Antibody Fv variants against an Hpt domain-containing protein

Target, an Hpt domain-containing protein from Eubacteriales: MCFSQLLVLIGVDAPDAVARFGGQEALLRRFLLKFPQDPTFGALDAAHNAGDIEALTRQVHTLKGVTANLGLAPLSRLAADYLAALRAGTPLSALDAQYQALCAEYRRVTEAIVQFSAGNPA

Starting Fv: VH: EVQLVQSGAEVKKPGSSVKVSCKASGGIFNNYVYSWVRQAPGQGLEWMGVIVPILDVANYAQKFQGRVTITADESTSTAYMELSSLRSEDTAVYYCARRRIGESPYAYWGQGTLVTVSS VL: NFMLTQPHSVSESPGKTVTISCTRSSGSITSNPVQWYQQRPGSAPTTVIYENSKRASGVPDRFSGSIDSSSNSASLTISGLKTEDEADYYCQSALTKFTPQVFGGGTKLTVL

Predicted starting complex, target first:
Amino acid sequence: MCFSQLLVLIGVDAPDAVARFGGQEALLRRFLLKFPQDPTFGALDAAHNAGDIEALTRQVHTLKGVTANLGLAPLSRLAADYLAALRAGTPLSALDAQYQALCAEYRRVTEAIVQFSAGNPA
Amino acid sequence: EVQLVQSGAEVKKPGSSVKVSCKASGGIFNNYVYSWVRQAPGQGLEWMGVIVPILDVANYAQKFQGRVTITADESTSTAYMELSSLRSEDTAVYYCARRRIGESPYAYWGQGTLVTVSS
Amino acid sequence: NFMLTQPHSVSESPGKTVTISCTRSSGSITSNPVQWYQQRPGSAPTTVIYENSKRASGVPDRFSGSIDSSSNSASLTISGLKTEDEADYYCQSALTKFTPQVFGGGTKLTVL
């Protein structure tokens, strides 16, 4: 799998994402390949399971920011919608489907990147 | 309360290196990006680079590529900037500044660190 | 990659209004949020405006920020000028927070 195929798979619009990085695809690649190593999602999941709404909201806010800057559009939209619901005070019990969709997209993206990295060692 | 406290002023000889620290308090360290910006006497603000601690990736201005290294240590909530092969024109006040990654309040700035390069 | 251009200096009398411009060289000024920093002599910069028009905490409402797409510029407006407003002002923008942060050249505001 080449990098351009990875971008399609994980929902990155390559022209837009490369433009965000000043036309430097190598710079985008360097940031994007680091995304799975980010411990934020583990902290987010722990906060969710503990019912700690304040911590969960902060971690989802960070995830939205990171994914938006990297051009991970589907994941960023899921994070943005979940964040808005948390800020509106929606109980977690009403958000289970949204949370599961967020987790599923996160795993889909990070597993694809890890698999790409394994097939394209530095 | 967000604070960025930088290490003290330094006097350096040409050809040497300097490493400036920026200790952050308030908020979760990894939720921010940390930029280094310098200002030569009587001049404007010049961006040098950024560290994104949550991704452990740095990005540098082309002018400084090869001479600057920006790092972060989450365990001490400290960002670092090291500039090597110093020249007299590197005499400046070096600032760190941080911004939250997501929708965020504004940038917070450290107090600055004067680095004087003289023979 | 783009540049931000500011006038070198502006001056105005106490109680009056001043506007400092910030013109973007390529791409649209509306594409990326603009920040404004105040720097008094001998001090670190502080944020006065972020995300085009939002005031940082503690900044008086006589400071305002705006965007003009037709001139491809941002503006910082300070009404009811006070002598304490005398400072250098920098606009700043960037494609993302992970990429180069572009500063304008700075504008020295003198309050006569």

The site is mostly helical. Target residues F21, L27, F31, V66 and L70 form a hydrophobic patch, with R20 and N69 toward the antibody's light chain and D38, T40, H61 and T62 toward its heavy chain. Antibody residues are marked HC or LC and numbered sequentially along each chain, and unmarked residues belong to the target. All structures and binding effects described here are computed, and none has been measured. Each mutant is compared with the parent, meaning the best design up to that point.

LC F98E, in CDR-L3, is predicted to be strongly deleterious. The parent's phenylalanine rests against F21, F31, N69 and L70, whereas the glutamate mutant cannot be placed on the target with confidence. The likely cause is that a carboxylate is costly to bury in a mostly nonpolar pocket and cannot replace the ring's surface. The starting design remains the parent.

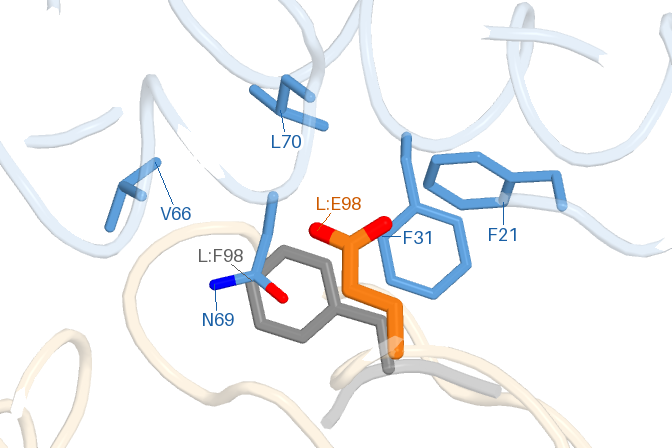
LC F98E overlaid on the parent's pose, with the old side chain in gray, the new one in orange, and target residues F21, F31, V66, N69 and L70 in blue. Here and below, any dashes link polar atoms that lie close in one sampled model; the discussion ignores those that don't recur across predictions.

In CDR-H2, HC L55W is predicted to be deleterious. Leucine lies against K34, D38 and V66. Tryptophan keeps those partners, reaches F31 and L70, and forms a hydrogen bond to D38. Elsewhere, however, HC V52 leaves F31, HC I54 leaves D38, and HC N31 loses its hydrogen bond to T62. The bulky indole seems to gain its contacts by displacing other parts of the heavy chain, and leucine stays.

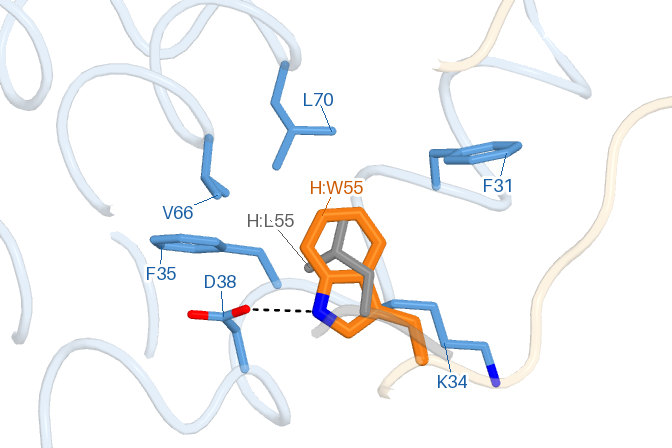
HC L55W with target residues F31, K34, F35, D38, V66 and L70.

The CDR-L3 swap LC T96N is predicted to be beneficial. Threonine leans on R20, while asparagine sits against N69, and the adjacent LC L95 also gives up its contact with R20. An amide may suit this polar rim better than a branched side chain, although the exchange of contacts does not by itself explain the gain. This mutant becomes the parent.

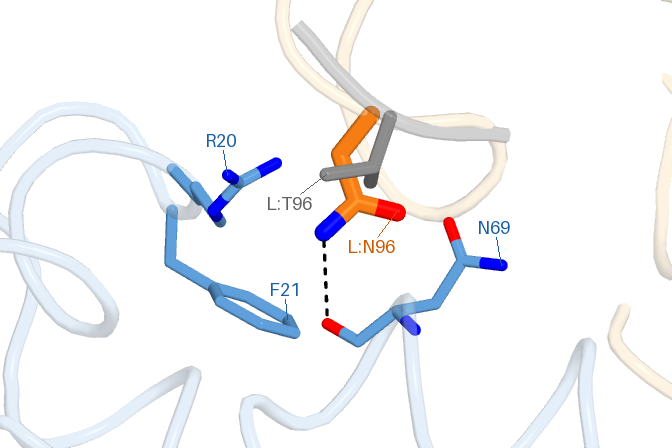
LC T96N with target residues R20, F21 and N69.

At the next position, LC K97D is predicted to be beneficial. Lysine engages N69 only through a backbone hydrogen bond. Aspartate retains that bond, and its side chain both touches N69 and hydrogen bonds to it. A side chain that can accept a bond from the target's amide plausibly accounts for the gain, which comes even though HC E103 loses a salt bridge to R87. The swap is carried forward with LC T96N.

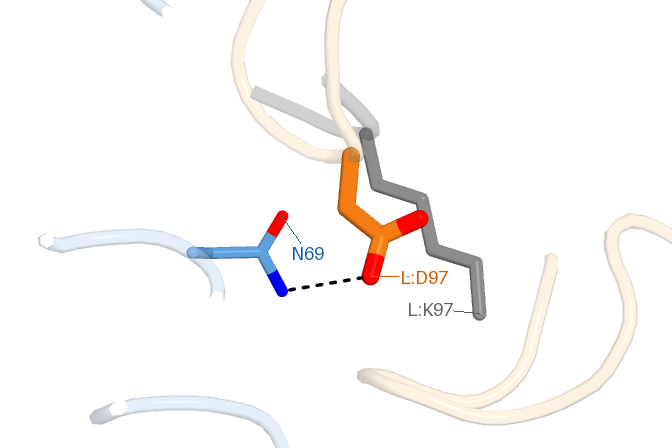
LC K97D with target residue N69.

For LC D97Q, the predicted effect is neutral. Glutamine reproduces the backbone bond, side-chain bond and close contact that aspartate makes with N69, and LC L95 returns to R20. This suggests that the position depends on hydrogen bonding more than on negative charge. The parent keeps aspartate.

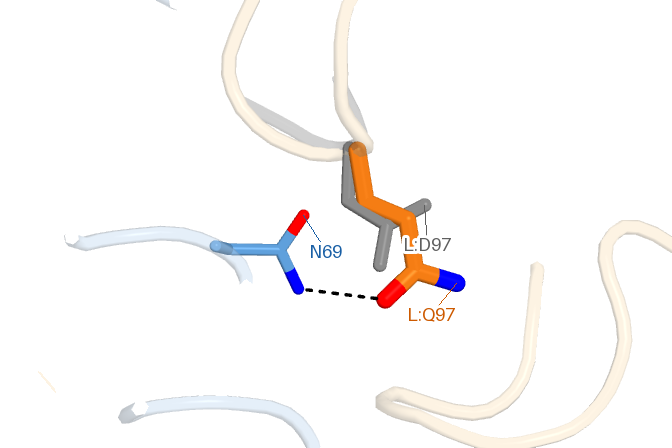
LC D97Q with target residue N69.

HC L55D is predicted to be strongly deleterious. Of leucine's contacts with K34, D38 and V66, aspartate retains only D38, which puts like charges close together. Repulsion probably compounds the loss of nonpolar contact. Taken with the tryptophan mutant, this points to a medium-sized hydrophobic residue here, and the parent is unchanged.

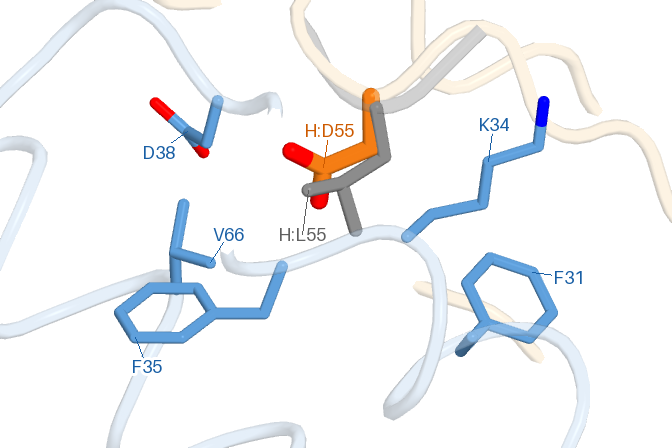
HC L55D with target residues F31, K34, F35, D38 and V66.

In CDR-H3, the prediction for HC G102Q is deleterious. Glycine only grazes H61, G65 and N69, and glutamine makes similarly faint contact with H61 and G65. These contacts do not explain the loss. The loop may need glycine's small size or backbone freedom, and glycine is retained.

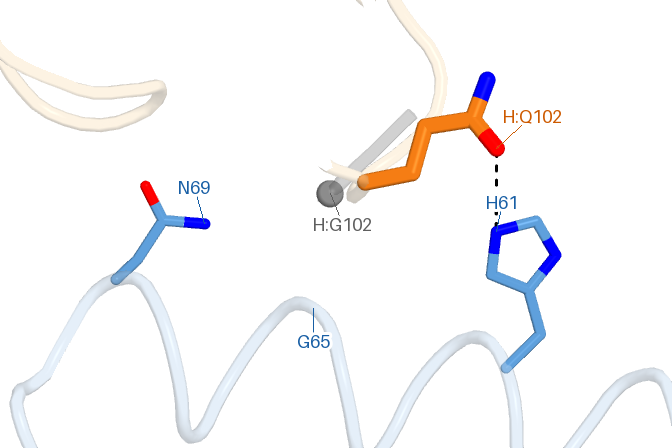
HC G102Q with target residues H61, G65 and N69.

LC D97E is predicted to be neutral. Glutamate is longer by a methylene but meets N69 in the same ways as aspartate, which stays in the parent. Aspartate, glutamine and glutamate all offer a side-chain oxygen that lysine lacks, a reasonable explanation for their similar standing.

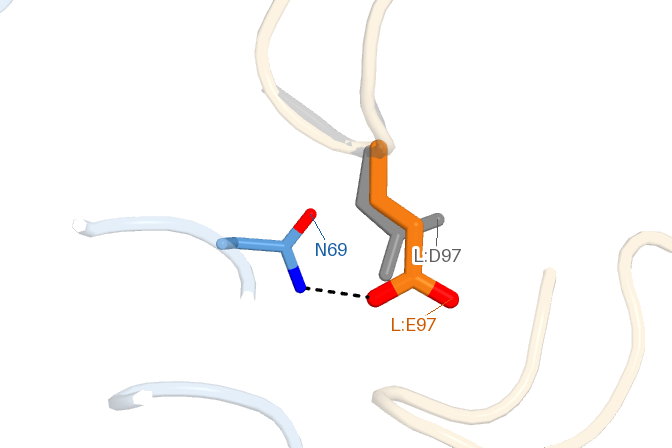
LC D97E with target residue N69.

The mutant HC E103I, in CDR-H3, is predicted to be deleterious. The glutamate forms salt bridges with K64 and R87 in the starting design, but in the current parent it simply rests against H61. Isoleucine finds no stable contact with the target, and HC R100 loses both its hydrogen bond and its packing with H61. Glutamate may therefore help hold this part of the loop against the histidine. The swap is dropped.

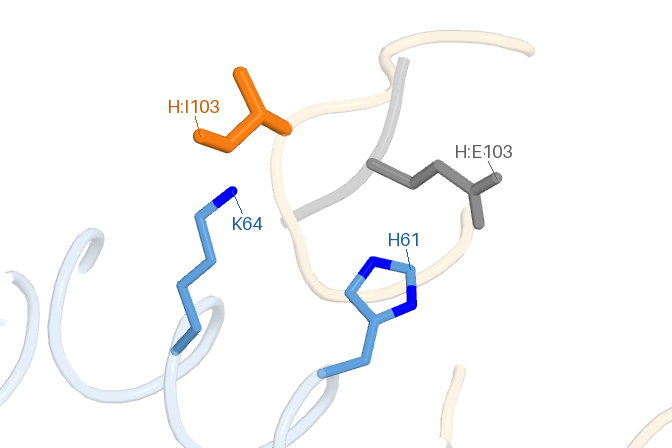
HC E103I with target residues H61 and K64.

HC A58W, in CDR-H2, comes out as neutral in the prediction. Either residue hydrogen bonds to R30 through its backbone, and the indole adds no contact of its own. HC V52 slips off F31 and HC V57 off R30, with no evident net cost. The position appears to contribute mainly through its main chain, and alanine stays.

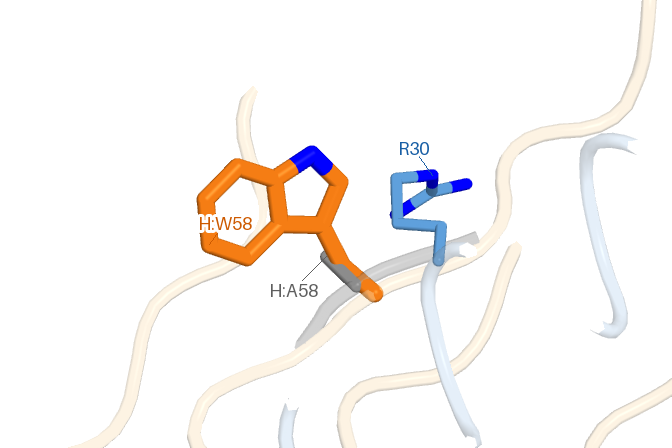
HC A58W with target residue R30.

In the same loop, HC I54T is predicted to be beneficial. The parent's isoleucine lies against D38, P39 and T40 but has no side-chain group that can hydrogen bond. Threonine stays against D38 and bonds to both D38 and T40. Matching a hydroxyl to this polar edge apparently outweighs the contacts lost, including those of HC L55 with K34 and HC V57 with R30. This mutant becomes the parent, with both light-chain swaps retained.

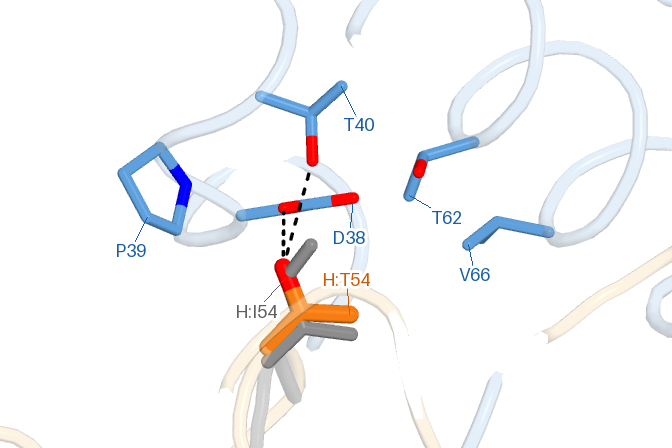
HC I54T with target residues D38, P39, T40, T62 and V66.

LC F98W is predicted to be neutral. Tryptophan covers F21, F31, N69 and L70 as phenylalanine does, and extends to V66. HC L55 regains K34, HC I101 meets T62, and the HC G102 backbone bonds to H61. In exchange, LC N96 comes away from N69 and LC D97 loses its hydrogen bonds to that residue. The pocket seems to accept either aromatic ring, with gains and losses roughly cancelling. Phenylalanine is kept.

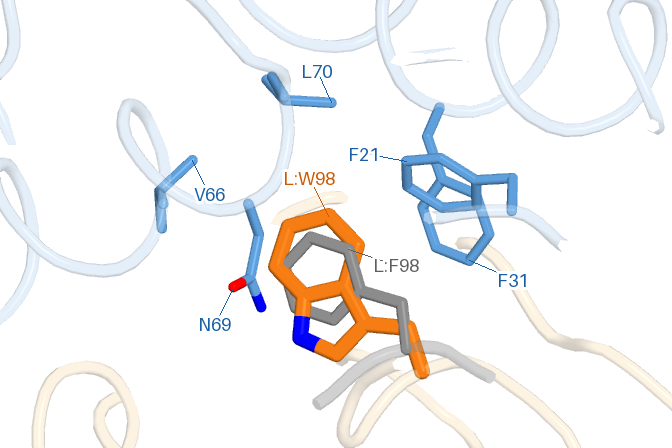
LC F98W with target residues F21, F31, V66, N69 and L70.

A neutral effect is predicted for the CDR-H2 swap HC V57T. Valine touches F31 and K34, while threonine holds only F31. HC L55 meanwhile picks up K34 and lets go of F35. Threonine's similar branched shape probably preserves enough of the fit, but its hydroxyl gains no bond to the target, unlike that of HC T54. The parent keeps valine.

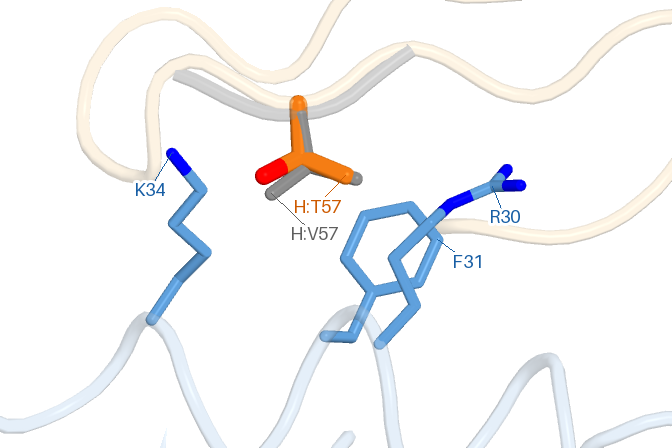
HC V57T with target residues R30, F31 and K34.

HC R100H, in CDR-H3, is predicted to be neutral. Arginine lies against H61 and hydrogen bonds to H61, T62 and the backbone of R58. Histidine keeps only the packing with H61, while HC L55 regains K34. Arginine's bonds may add little net benefit, perhaps because water competes for the same groups. Arginine remains in place.

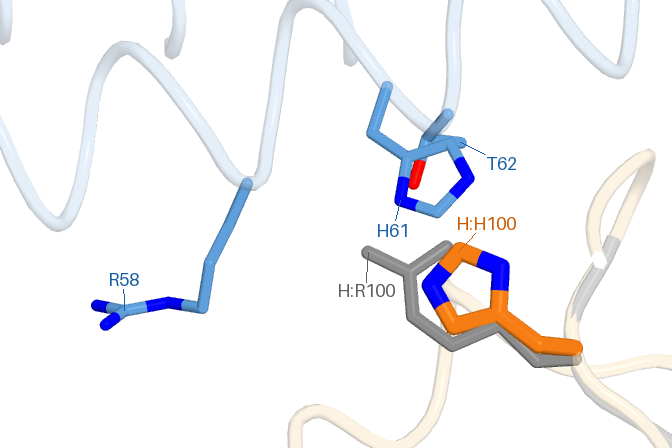
HC R100H with target residues R58, H61 and T62.

The best design of the series combines HC I54T, LC T96N and LC K97D. It is predicted to bind far better than the starting Fv, and its interface is modelled with confidence.

Its sequence: VH: EVQLVQSGAEVKKPGSSVKVSCKASGGIFNNYVYSWVRQAPGQGLEWMGVIVPTLDVANYAQKFQGRVTITADESTSTAYMELSSLRSEDTAVYYCARRRIGESPYAYWGQGTLVTVSS VL: NFMLTQPHSVSESPGKTVTISCTRSSGSITSNPVQWYQQRPGSAPTTVIYENSKRASGVPDRFSGSIDSSSNSASLTISGLKTEDEADYYCQSALNDFTPQVFGGGTKLTVL

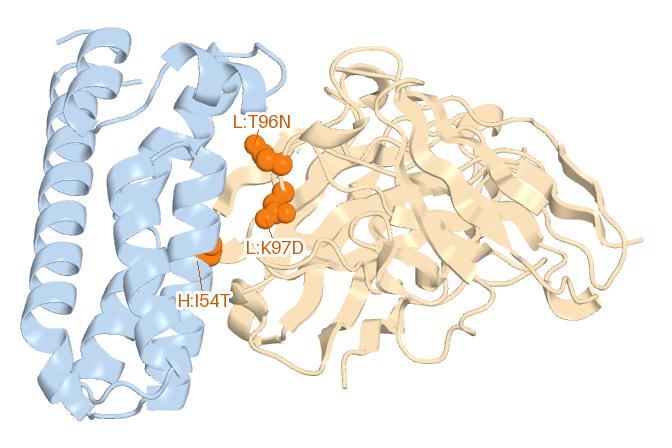
The whole final complex, with the target in pale blue, the Fv in pale orange, and the side chains of HC T54, LC N96 and LC D97 as orange spheres.

Against this target, the predictions favor nonpolar cover for the central patch and hydrogen bonding around its edge. The patch calls for an aromatic residue at LC 98, either phenylalanine or tryptophan, against F21, F31 and L70, and for a leucine-sized hydrophobic residue at HC 55 beside V66. At the edge, the favored choices are threonine at HC 54 for D38 and T40, and aspartate, glutamate or glutamine at LC 97 for N69. Asparagine is preferred to threonine at LC 96, where in the best design it touches N69 and bonds to the backbone of R20. Near H61, the predictions support keeping HC G102 and HC E103, with arginine or histidine at HC 100, while HC 57 and HC 58 tolerate the swaps tried. They argue most strongly against acidic residues at LC 98 and HC 55, and also against tryptophan at HC 55, glutamine at HC 102 and isoleucine at HC 103.